Substitutions in an antibody Fv against a CRM domain-containing protein from Bacilli

Target sequence: MNLTGKQKRFLRSKAHHLNPIFQIGKNGLNKEVIVQINEALEKRELIKVGLLQNTDEVAQDVADALEKEIGCNAVQVIGRVIVLFKKSNQEKYQRISTEIPRAK

Starting Fv: VH: QVQLQESGPGLVAPSQSLSITCTVSGFSLSEVAMNWVRQPPGKGLEWLGMIRKGGETYYNSALKSRLSISKDNSKSQVFLKMNSLHTDDTARYYCARFSSTGRHYWGQGTTVTVSS VL: DIVLTQSPASLSASVGETVTITCRASGNIGDDLAWYQQKQGKSPQLLVYYADSLKDGVPSRFSGSGSGTQYSLKINSLQPDDFGSYYCQHQSGDSVTFGGGTKLEIK

Backbone model:
Amino acid sequence: MNLTGKQKRFLRSKAHHLNPIFQIGKNGLNKEVIVQINEALEKRELIKVGLLQNTDEVAQDVADALEKEIGCNAVQVIGRVIVLFKKSNQEKYQRISTEIPRAK
Amino acid sequence: QVQLQESGPGLVAPSQSLSITCTVSGFSLSEVAMNWVRQPPGKGLEWLGMIRKGGETYYNSALKSRLSISKDNSKSQVFLKMNSLHTDDTARYYCARFSSTGRHYWGQGTTVTVSS
Amino acid sequence: DIVLTQSPASLSASVGETVTITCRASGNIGDDLAWYQQKQGKSPQLLVYYADSLKDGVPSRFSGSGSGTQYSLKINSLQPDDFGSYYCQHQSGDSVTFGGGTKLEIK
Repeated sequence: MNLTGKQKRFLRSKAHHLNPIFQIGKNGLNKEVIVQINEALEKRELIKVGLLQNTDEVAQDVADALEKEIGCNAVQVIGRVIVLFKKSNQEKYQRISTEIPRAK
Repeated sequence: QVQLQESGPGLVAPSQSLSITCTVSGFSLSEVAMNWVRQPPGKGLEWLGMIRKGGETYYNSALKSRLSISKDNSKSQVFLKMNSLHTDDTARYYCARFSSTGRHYWGQGTTVTVSS
Repeated sequence: DIVLTQSPASLSASVGETVTITCRASGNIGDDLAWYQQKQGKSPQLLVYYADSLKDGVPSRFSGSGSGTQYSLKINSLQPDDFGSYYCQHQSGDSVTFGGGTKLEIK
């Protein structure tokens, strides 16, 4: 999904007070974690993923891998924190996506 | 552009020590783990060990007593030392970067022959 | 420590055939399994990671599958360029393990 700069700024603002709900540690990213992240995105649409100091993974590489495997948007990568957005397929969970400023 | 290049002694006598240097470019050693893998002629791949971005090392348990891995981040170099060589240590030695994000890179490898 | 048992050790097949190589793990590895192709005299090249994710640029006739302790690499419509050796790999934050390899010879 192509997000405009305005849409990304909106999502970053919405994410500001969120705490990471996933941590990437010594073993790095794996299929089980990817599935869990996708399930969380389906219900929440906007989440944070953190990289622990003991990971040998680069945050941007993790963000790129998550975009590829899940089809989400990494709207922010700062230090060891990644902010992810994906519009839910279920209308009952579409809260953040209905608030996004329209692209013009 | 990512590149990994091994440089080693070629021929080494039994009971001596092996030292191989891996020089990398296109990424920082301070951000990733690096691995050593060997392959005897006509045989499979055998992991030797790794050095994590912060310097912590892990080794193949069967070879641990003879191995030492270190690095110099400022020179972009990773080092493998193996003591008490046997003729069975004859192999092609690779340095490699493995990641959990599918970013895997191998050097060309360097052949080490252990012979009298 | 995880052990990967790869089978068969060698395999002969004709161009156009479909072949399957298996890798059995000694314990659950959470689909953290990669497949490599190694042509003679060359470094290994990644084909598949996460058990079933195809690396960019790898032909779609390669596919990985499996879960838990049992994994497979399938090559549809075998081409002359596919001969060589194949290895499965599992990695964690403190170890890496390779399968014993499968040598694929094309008749």

Binder residues carry H: or L: for the heavy or light chain, numbered sequentially along each, and unprefixed residues are the target's. The site combined the Lys26–Leu29 and Gln53–Val58 loops with helical residues including Lys31, Asp61, Asp64, Lys68 and Glu69. The heavy chain mainly faced the acidic stretch from Asp56 to Asp64, while the light chain reached the lysines and Glu69. All structures and binding effects here were computed, not measured, and may be mistaken. Each variant was compared with the working design, initially the starting Fv.

1. With H:arginine 97 to lysine and L:tyrosine 50 to asparagine, the Fv was predicted to bind much more weakly. The arginine in CDR-H3 had formed a salt bridge with Asp61, but the shorter lysine found no lasting partner. The CDR-L2 tyrosine had lain against Leu29, Asn30, Lys31, Ile34 and Glu69, a partly hydrophobic surface that the small, polar asparagine only grazed. Either loss could have been responsible.

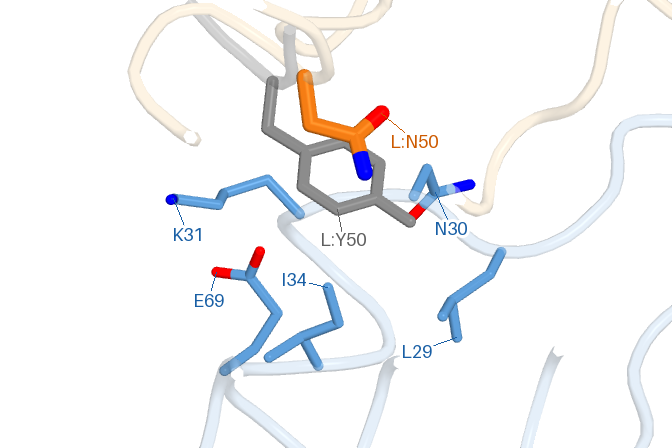
L:Tyr50 to asparagine near Leu29, Lys31, Ile34 and Glu69, with the old side chain gray, the new one orange and target residues blue. These views use one predicted model apiece and draw its polar contacts as dashes; the text goes by what most predictions agree on, which may be fewer bonds.

2. Combining H:glutamate 31 to tyrosine, H:arginine 103 to tyrosine and L:aspartate 32 to leucine was expected to reduce affinity. In CDR-H3, H:Tyr103 rested on Asp61 and Asp64 but could not replace the arginine's salt bridges to them, a plausible cost on so acidic a helix. L:Leu32 loosened the contact with Asn30, and H:Tyr31 remained peripheral.

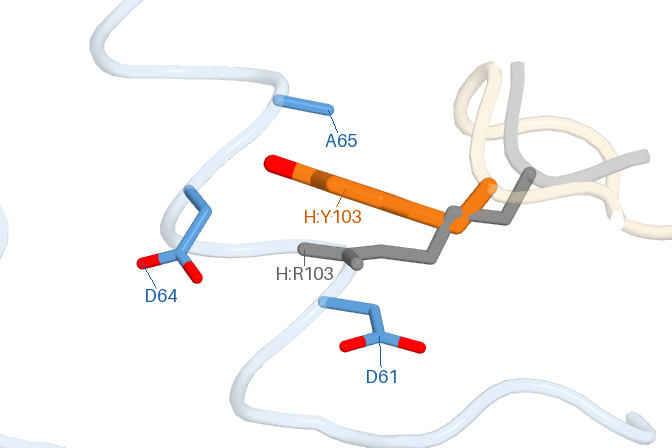
H:Arg103 to tyrosine beside Asp61, Asp64 and Ala65.

3. L:tyrosine 49 to leucine, L:glycine 93 to arginine and L:aspartate 94 to serine left predicted affinity about the same, and were not kept. The framework tyrosine's hydrogen bond to Lys68 disappeared, as did the bonds to Lys26 from L:Asp94 and H:Tyr58. In CDR-L3, L:Arg93 lay against Lys26 but lost the backbone hydrogen bond to Asn27. These polar contacts seemed dispensable, unless new packing offset their loss.

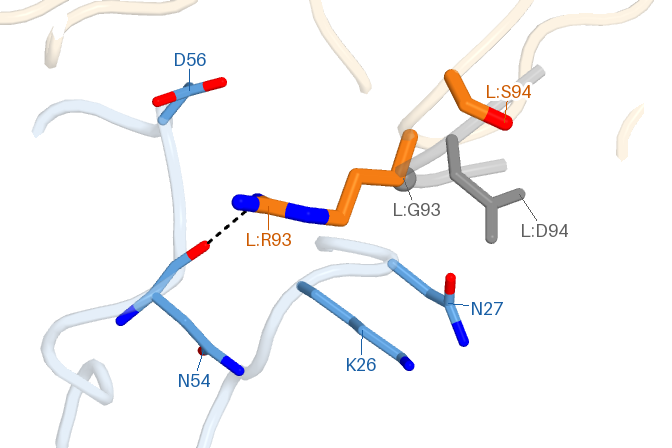
L:Gly93 to arginine and L:Asp94 to serine near Lys26 and Asn27.

4. The variant carrying H:arginine 52 to asparagine, H:threonine 101 to lysine and L:glycine 30 to tyrosine was predicted to bind far more weakly. No reliable binding arrangement emerged, so only the old contacts offered clues. H:Arg52 in CDR-H2 had paired with Asp56 and hydrogen-bonded to the backbone of Lys26 and Asn54, a span asparagine probably could not cover. H:Thr101 had sat against Asp61, Val62 and Ala65, where lysine may have been too long.

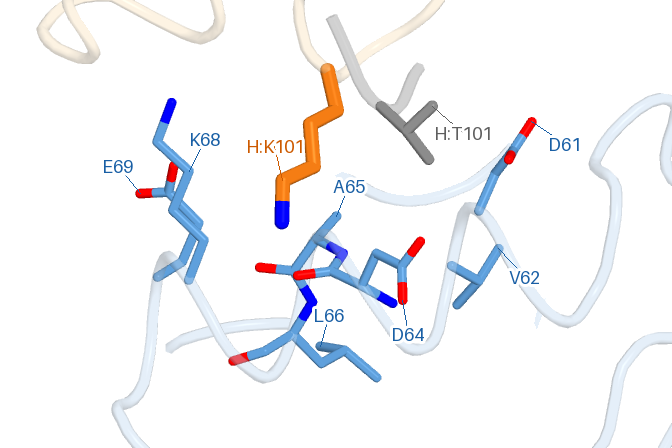
H:Thr101 to lysine, laid onto the earlier pose, near Asp61, Val62 and Ala65.

5. A large drop in affinity was expected from H:tyrosine 58 to tryptophan, H:serine 99 to tyrosine and H:arginine 103 to histidine. The complex could not be placed with confidence. Histidine, shorter and mostly uncharged, was an unlikely stand-in for the arginine bridging Asp61 and Asp64. The other substitutions removed the hydroxyl that had bonded to Lys26 and put a ring where serine had just brushed Glu57.

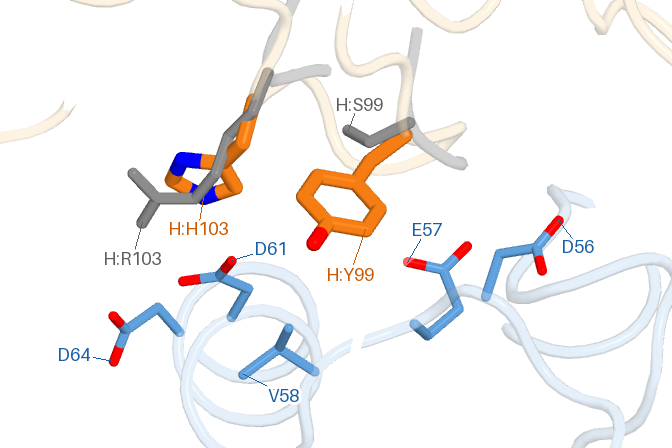
H:Arg103 to histidine and H:Ser99 to tyrosine near Glu57, Asp61 and Asp64.

6. H:arginine 97 to glutamate together with H:serine 100 to isoleucine gave much weaker predicted binding, with no dependable model of the complex. Glutamate would have brought a like charge toward Asp61. The serine, in CDR-H3, had nestled against Gly28 and Leu29 while hydrogen-bonding to Glu57 and the Leu29 backbone. Isoleucine was bulkier and had no hydroxyl to offer.

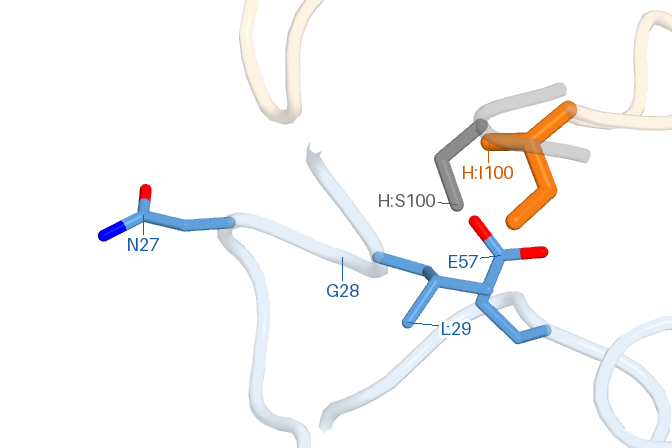
H:Ser100 to isoleucine among Asn27, Gly28, Leu29 and Glu57.

7. Changing H:glutamate 31 to glutamine and L:aspartate 94 to proline was expected to reduce affinity sharply, and left the binding mode uncertain. The old contacts explained this poorly. H:Glu31 had been marginal, and variant 3 had given up the salt bridge from L:Asp94 to Lys26 without a net cost. Proline may instead have distorted CDR-L3.

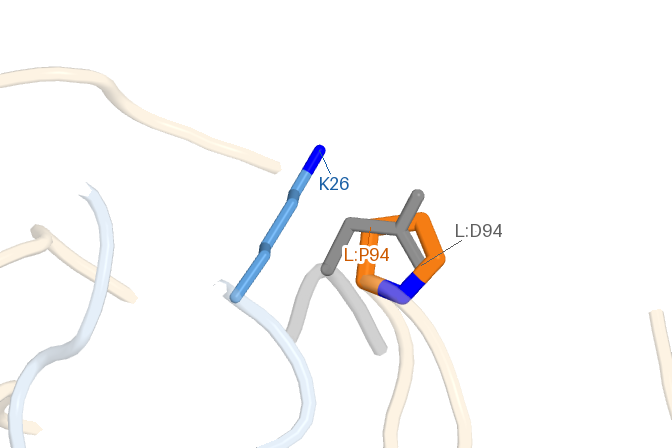
L:Asp94 to proline, laid onto the earlier pose, beside Lys26.

8. After H:tyrosine 58 to phenylalanine and H:arginine 103 to methionine, the Fv was predicted to bind far more weakly, without a convincing pose. Methionine kept a long side chain but no charge for Asp61 and Asp64. That seemed the likelier cause, because the tyrosine's hydrogen bond to Lys26 had also vanished in variant 3.

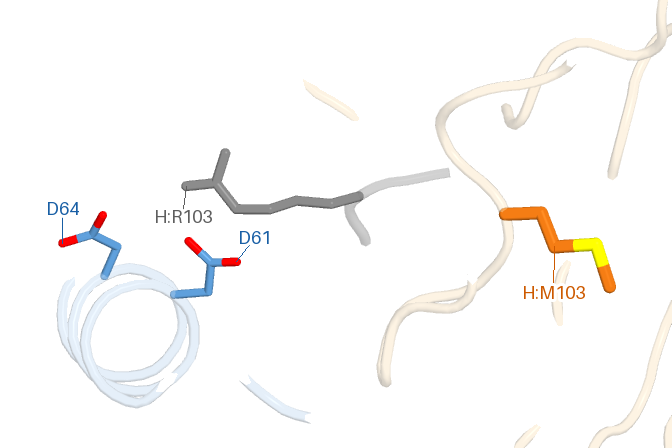
H:Arg103 to methionine, laid onto the earlier pose, beside Asp61 and Asp64.

9. H:arginine 52 to asparagine, L:aspartate 52 to tyrosine and L:glycine 93 to proline were expected to reduce affinity greatly. The new contacts could not be established. The substitutions removed the charges that had paired H:Arg52 with Asp56 and L:Asp52 with Lys31. Proline might also have disturbed the backbone that bonded to Asn27.

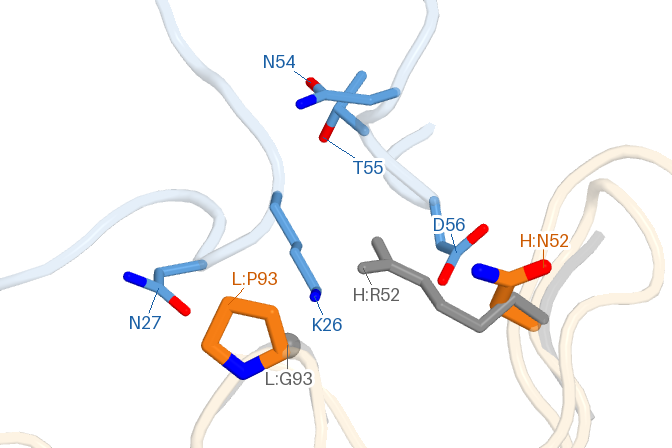
H:Arg52 to asparagine and L:Gly93 to proline, laid onto the earlier pose, near Lys26, Asn27 and Asp56.

10. Pairing H:arginine 52 to leucine with L:aspartate 32 to asparagine produced a variant predicted to bind much more weakly. Its orientation on the target was unresolved. Leucine could supply neither the salt bridge to Asp56 nor the hydrogen bonds to the target backbone. This looked more disruptive than the similar-sized replacement beside Asn30, though neither was tested alone.

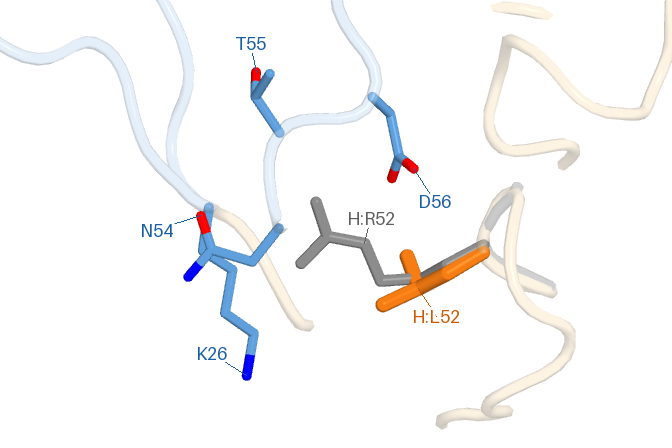
H:Arg52 to leucine, laid onto the earlier pose, near Lys26, Asn54 and Asp56.

11. With H:lysine 53 to glutamine, H:serine 99 to histidine and L:serine 53 to glutamine, expected affinity fell steeply, and no trustworthy complex was obtained. The CDR-H2 lysine had lain on Asp56 and bonded to the Thr55 backbone, so its charge may have suited this acidic loop. The serine replacements added bulk near Glu57 and where L:Ser53 had hydrogen-bonded to Glu69.

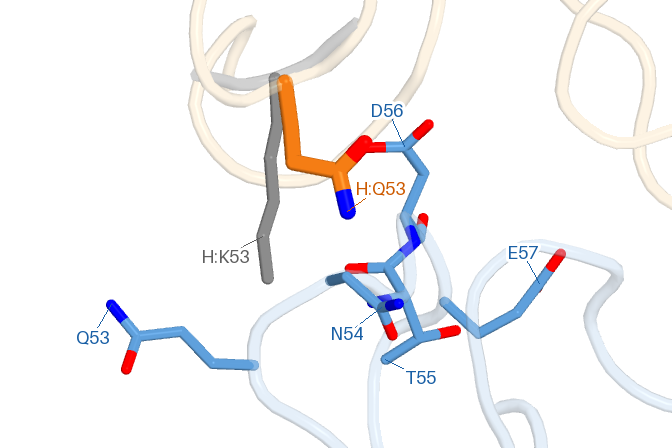
H:Lys53 to glutamine, laid onto the earlier pose, along the Gln53–Glu57 loop.

12. H:threonine 101 to valine, L:aspartate 31 to serine and L:serine 92 to aspartate made no clear difference to predicted affinity, so the working design stayed as it was. Valine, shaped much like threonine, kept the packing on Asp61, Val62 and Ala65 and also reached Leu29, suggesting that shape mattered more here than a hydroxyl. L:Ser31 drew away from Lys31, and position L:92 remained marginal.

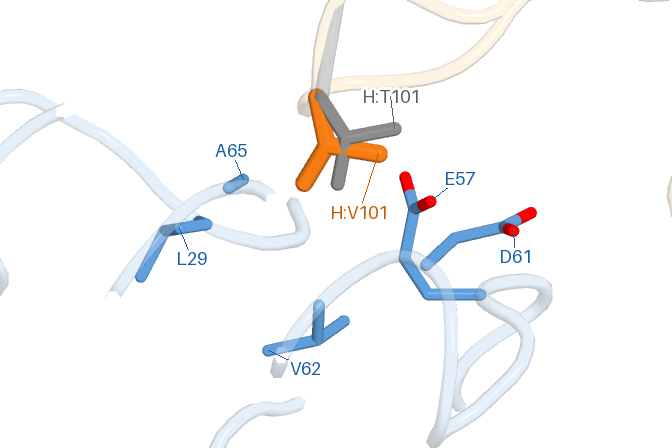
H:Thr101 to valine among Leu29, Asp61, Val62 and Ala65.

13. The variant with H:alanine 33 to arginine and L:serine 92 to aspartate was predicted to bind more tightly, and became the working design. In CDR-H1, alanine had simply rested against Asp56, whereas arginine added a salt bridge. H:Glu31 also settled onto Val58. L:Asp92, like the serine, only skimmed Asn27, so extra positive charge at Asp56 was the likelier explanation, although it was not isolated.

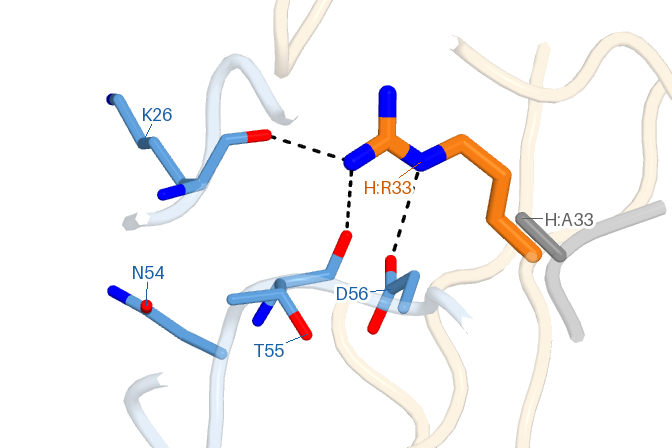
H:Ala33 to arginine near Asn54, Thr55 and Asp56.

14. Introducing H:serine 100 to asparagine, L:aspartate 32 to glutamate and L:leucine 54 to aspartate was expected to reduce affinity. Asparagine still packed on Gly28 and Leu29 and kept the backbone hydrogen bond to Glu57, but lost the serine's side-chain bonds to Glu57 and the Leu29 backbone. L:Glu32 eased off Asn30. A new backbone hydrogen bond from L:Asp54 to Lys68 apparently did not compensate.

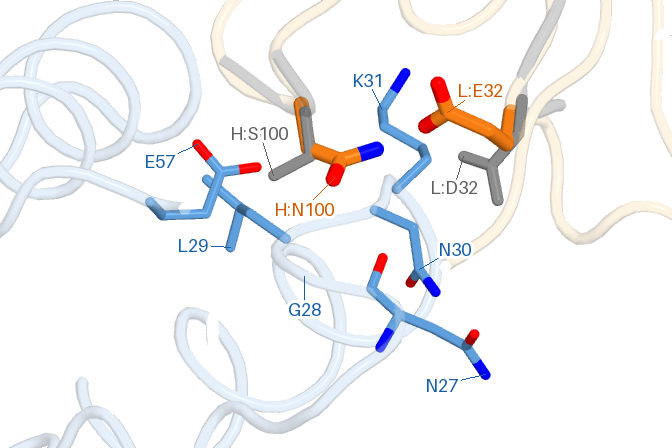
H:Ser100 to asparagine and L:Asp32 to glutamate near Gly28, Leu29, Asn30 and Glu57.

15. For H:threonine 101 to lysine, L:aspartate 32 to histidine and L:serine 53 to arginine, the prediction was much weaker binding, with no credible pose. Lysine and arginine might have seemed good partners for nearby Asp61 and Glu69. However, both replaced small residues already touching the target, so crowding may have outweighed any attraction. The histidine also changed the side chain next to Asn30.

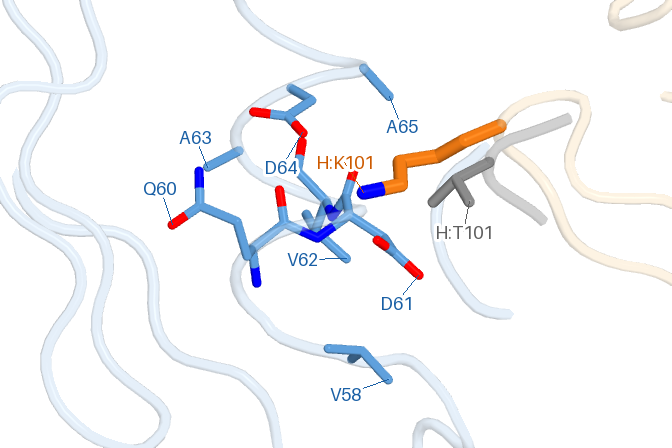
H:Thr101 to lysine, laid onto the earlier pose, near Asp61, Val62, Asp64 and Ala65.

16. H:arginine 52 to valine with L:glycine 93 to threonine was predicted to bind far more weakly and could not be positioned reliably. Valine removed the arginine's charge and reach toward Asp56, Asn54 and Lys26, and having H:Arg33 at Asp56 did not rescue the variant. The branched threonine beside Asn27 may have contributed.

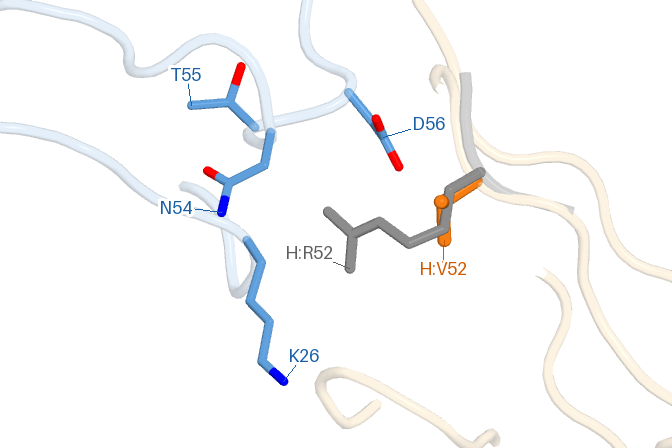
H:Arg52 to valine, laid onto the earlier pose, near Lys26, Asn54 and Asp56.

17. Together, H:lysine 53 to arginine, H:glycine 102 to proline and L:glycine 93 to alanine were expected to enhance affinity, and were carried forward. Arginine preserved the contacts that lysine had made in the working design with Asp56 and the Gln53 backbone, and likewise sat near the positive Arg80. L:Ala93 kept the backbone hydrogen bond to Asn27 and added packing on Lys26 and Asn27. Proline hardly met Ala65 but may have stiffened CDR-H3. H:Glu31 and H:Ser99 gained hydrogen bonds to Glu57, while H:Arg52 lost contact with Lys26. No single substitution could be credited.

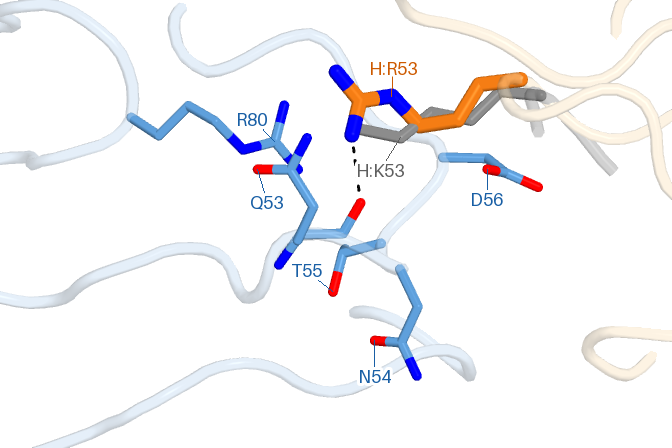
H:Lys53 to arginine near Gln53, Asp56 and Arg80.

Variant 17 was the best design overall, predicted to bind far more tightly than the starting Fv, with a confidently modelled interface. It carried H:Arg33, H:Arg53, H:Pro102, L:Asp92 and L:Ala93.

Final Fv: VH: QVQLQESGPGLVAPSQSLSITCTVSGFSLSEVRMNWVRQPPGKGLEWLGMIRRGGETYYNSALKSRLSISKDNSKSQVFLKMNSLHTDDTARYYCARFSSTPRHYWGQGTTVTVSS VL: DIVLTQSPASLSASVGETVTITCRASGNIGDDLAWYQQKQGKSPQLLVYYADSLKDGVPSRFSGSGSGTQYSLKINSLQPDDFGSYYCQHQDADSVTFGGGTKLEIK

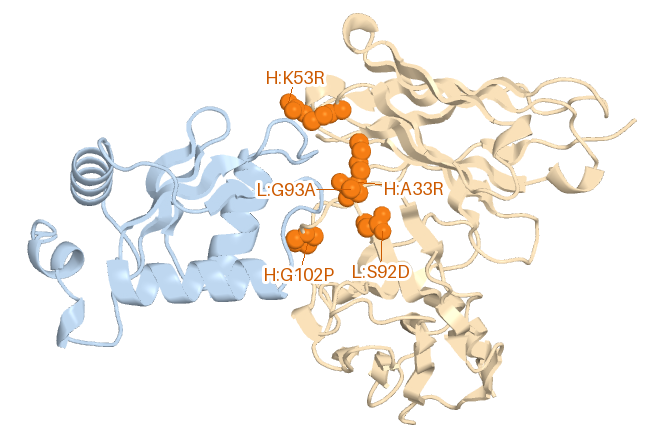
The final complex, with the target pale blue, the binder pale orange and side chains that differ from the start as orange spheres.

The predictions favored long, positive side chains facing the target's acidic stretch: arginines at H:33, H:52 and H:53 around Asp56, at H:97 for Asp61, and at H:103 for Asp61 and Asp64. H:Arg33 retained only its packing in the final model, so its salt bridge was less certain. Between those arginines, the predictions favored a small hydrogen-bonding serine at H:100 for Leu29 and Glu57, and compact threonine or valine at H:101 against Val62 and Ala65. On the light chain, the favored arrangement had tyrosine at L:50 covering Leu29 and Ile34, aspartates near Lys31 and Lys68, serine at L:53 for Glu69, and alanine at L:93 against Lys26 and Asn27.

The changes to avoid, on these predictions, were replacing the arginines at H:52, H:97 or H:103, enlarging H:Ser99, H:Ser100, H:Thr101 or L:Ser53, shrinking L:Tyr50, and putting proline at L:93 or L:94. Since every variant combined substitutions, each of these preferences remained an inference.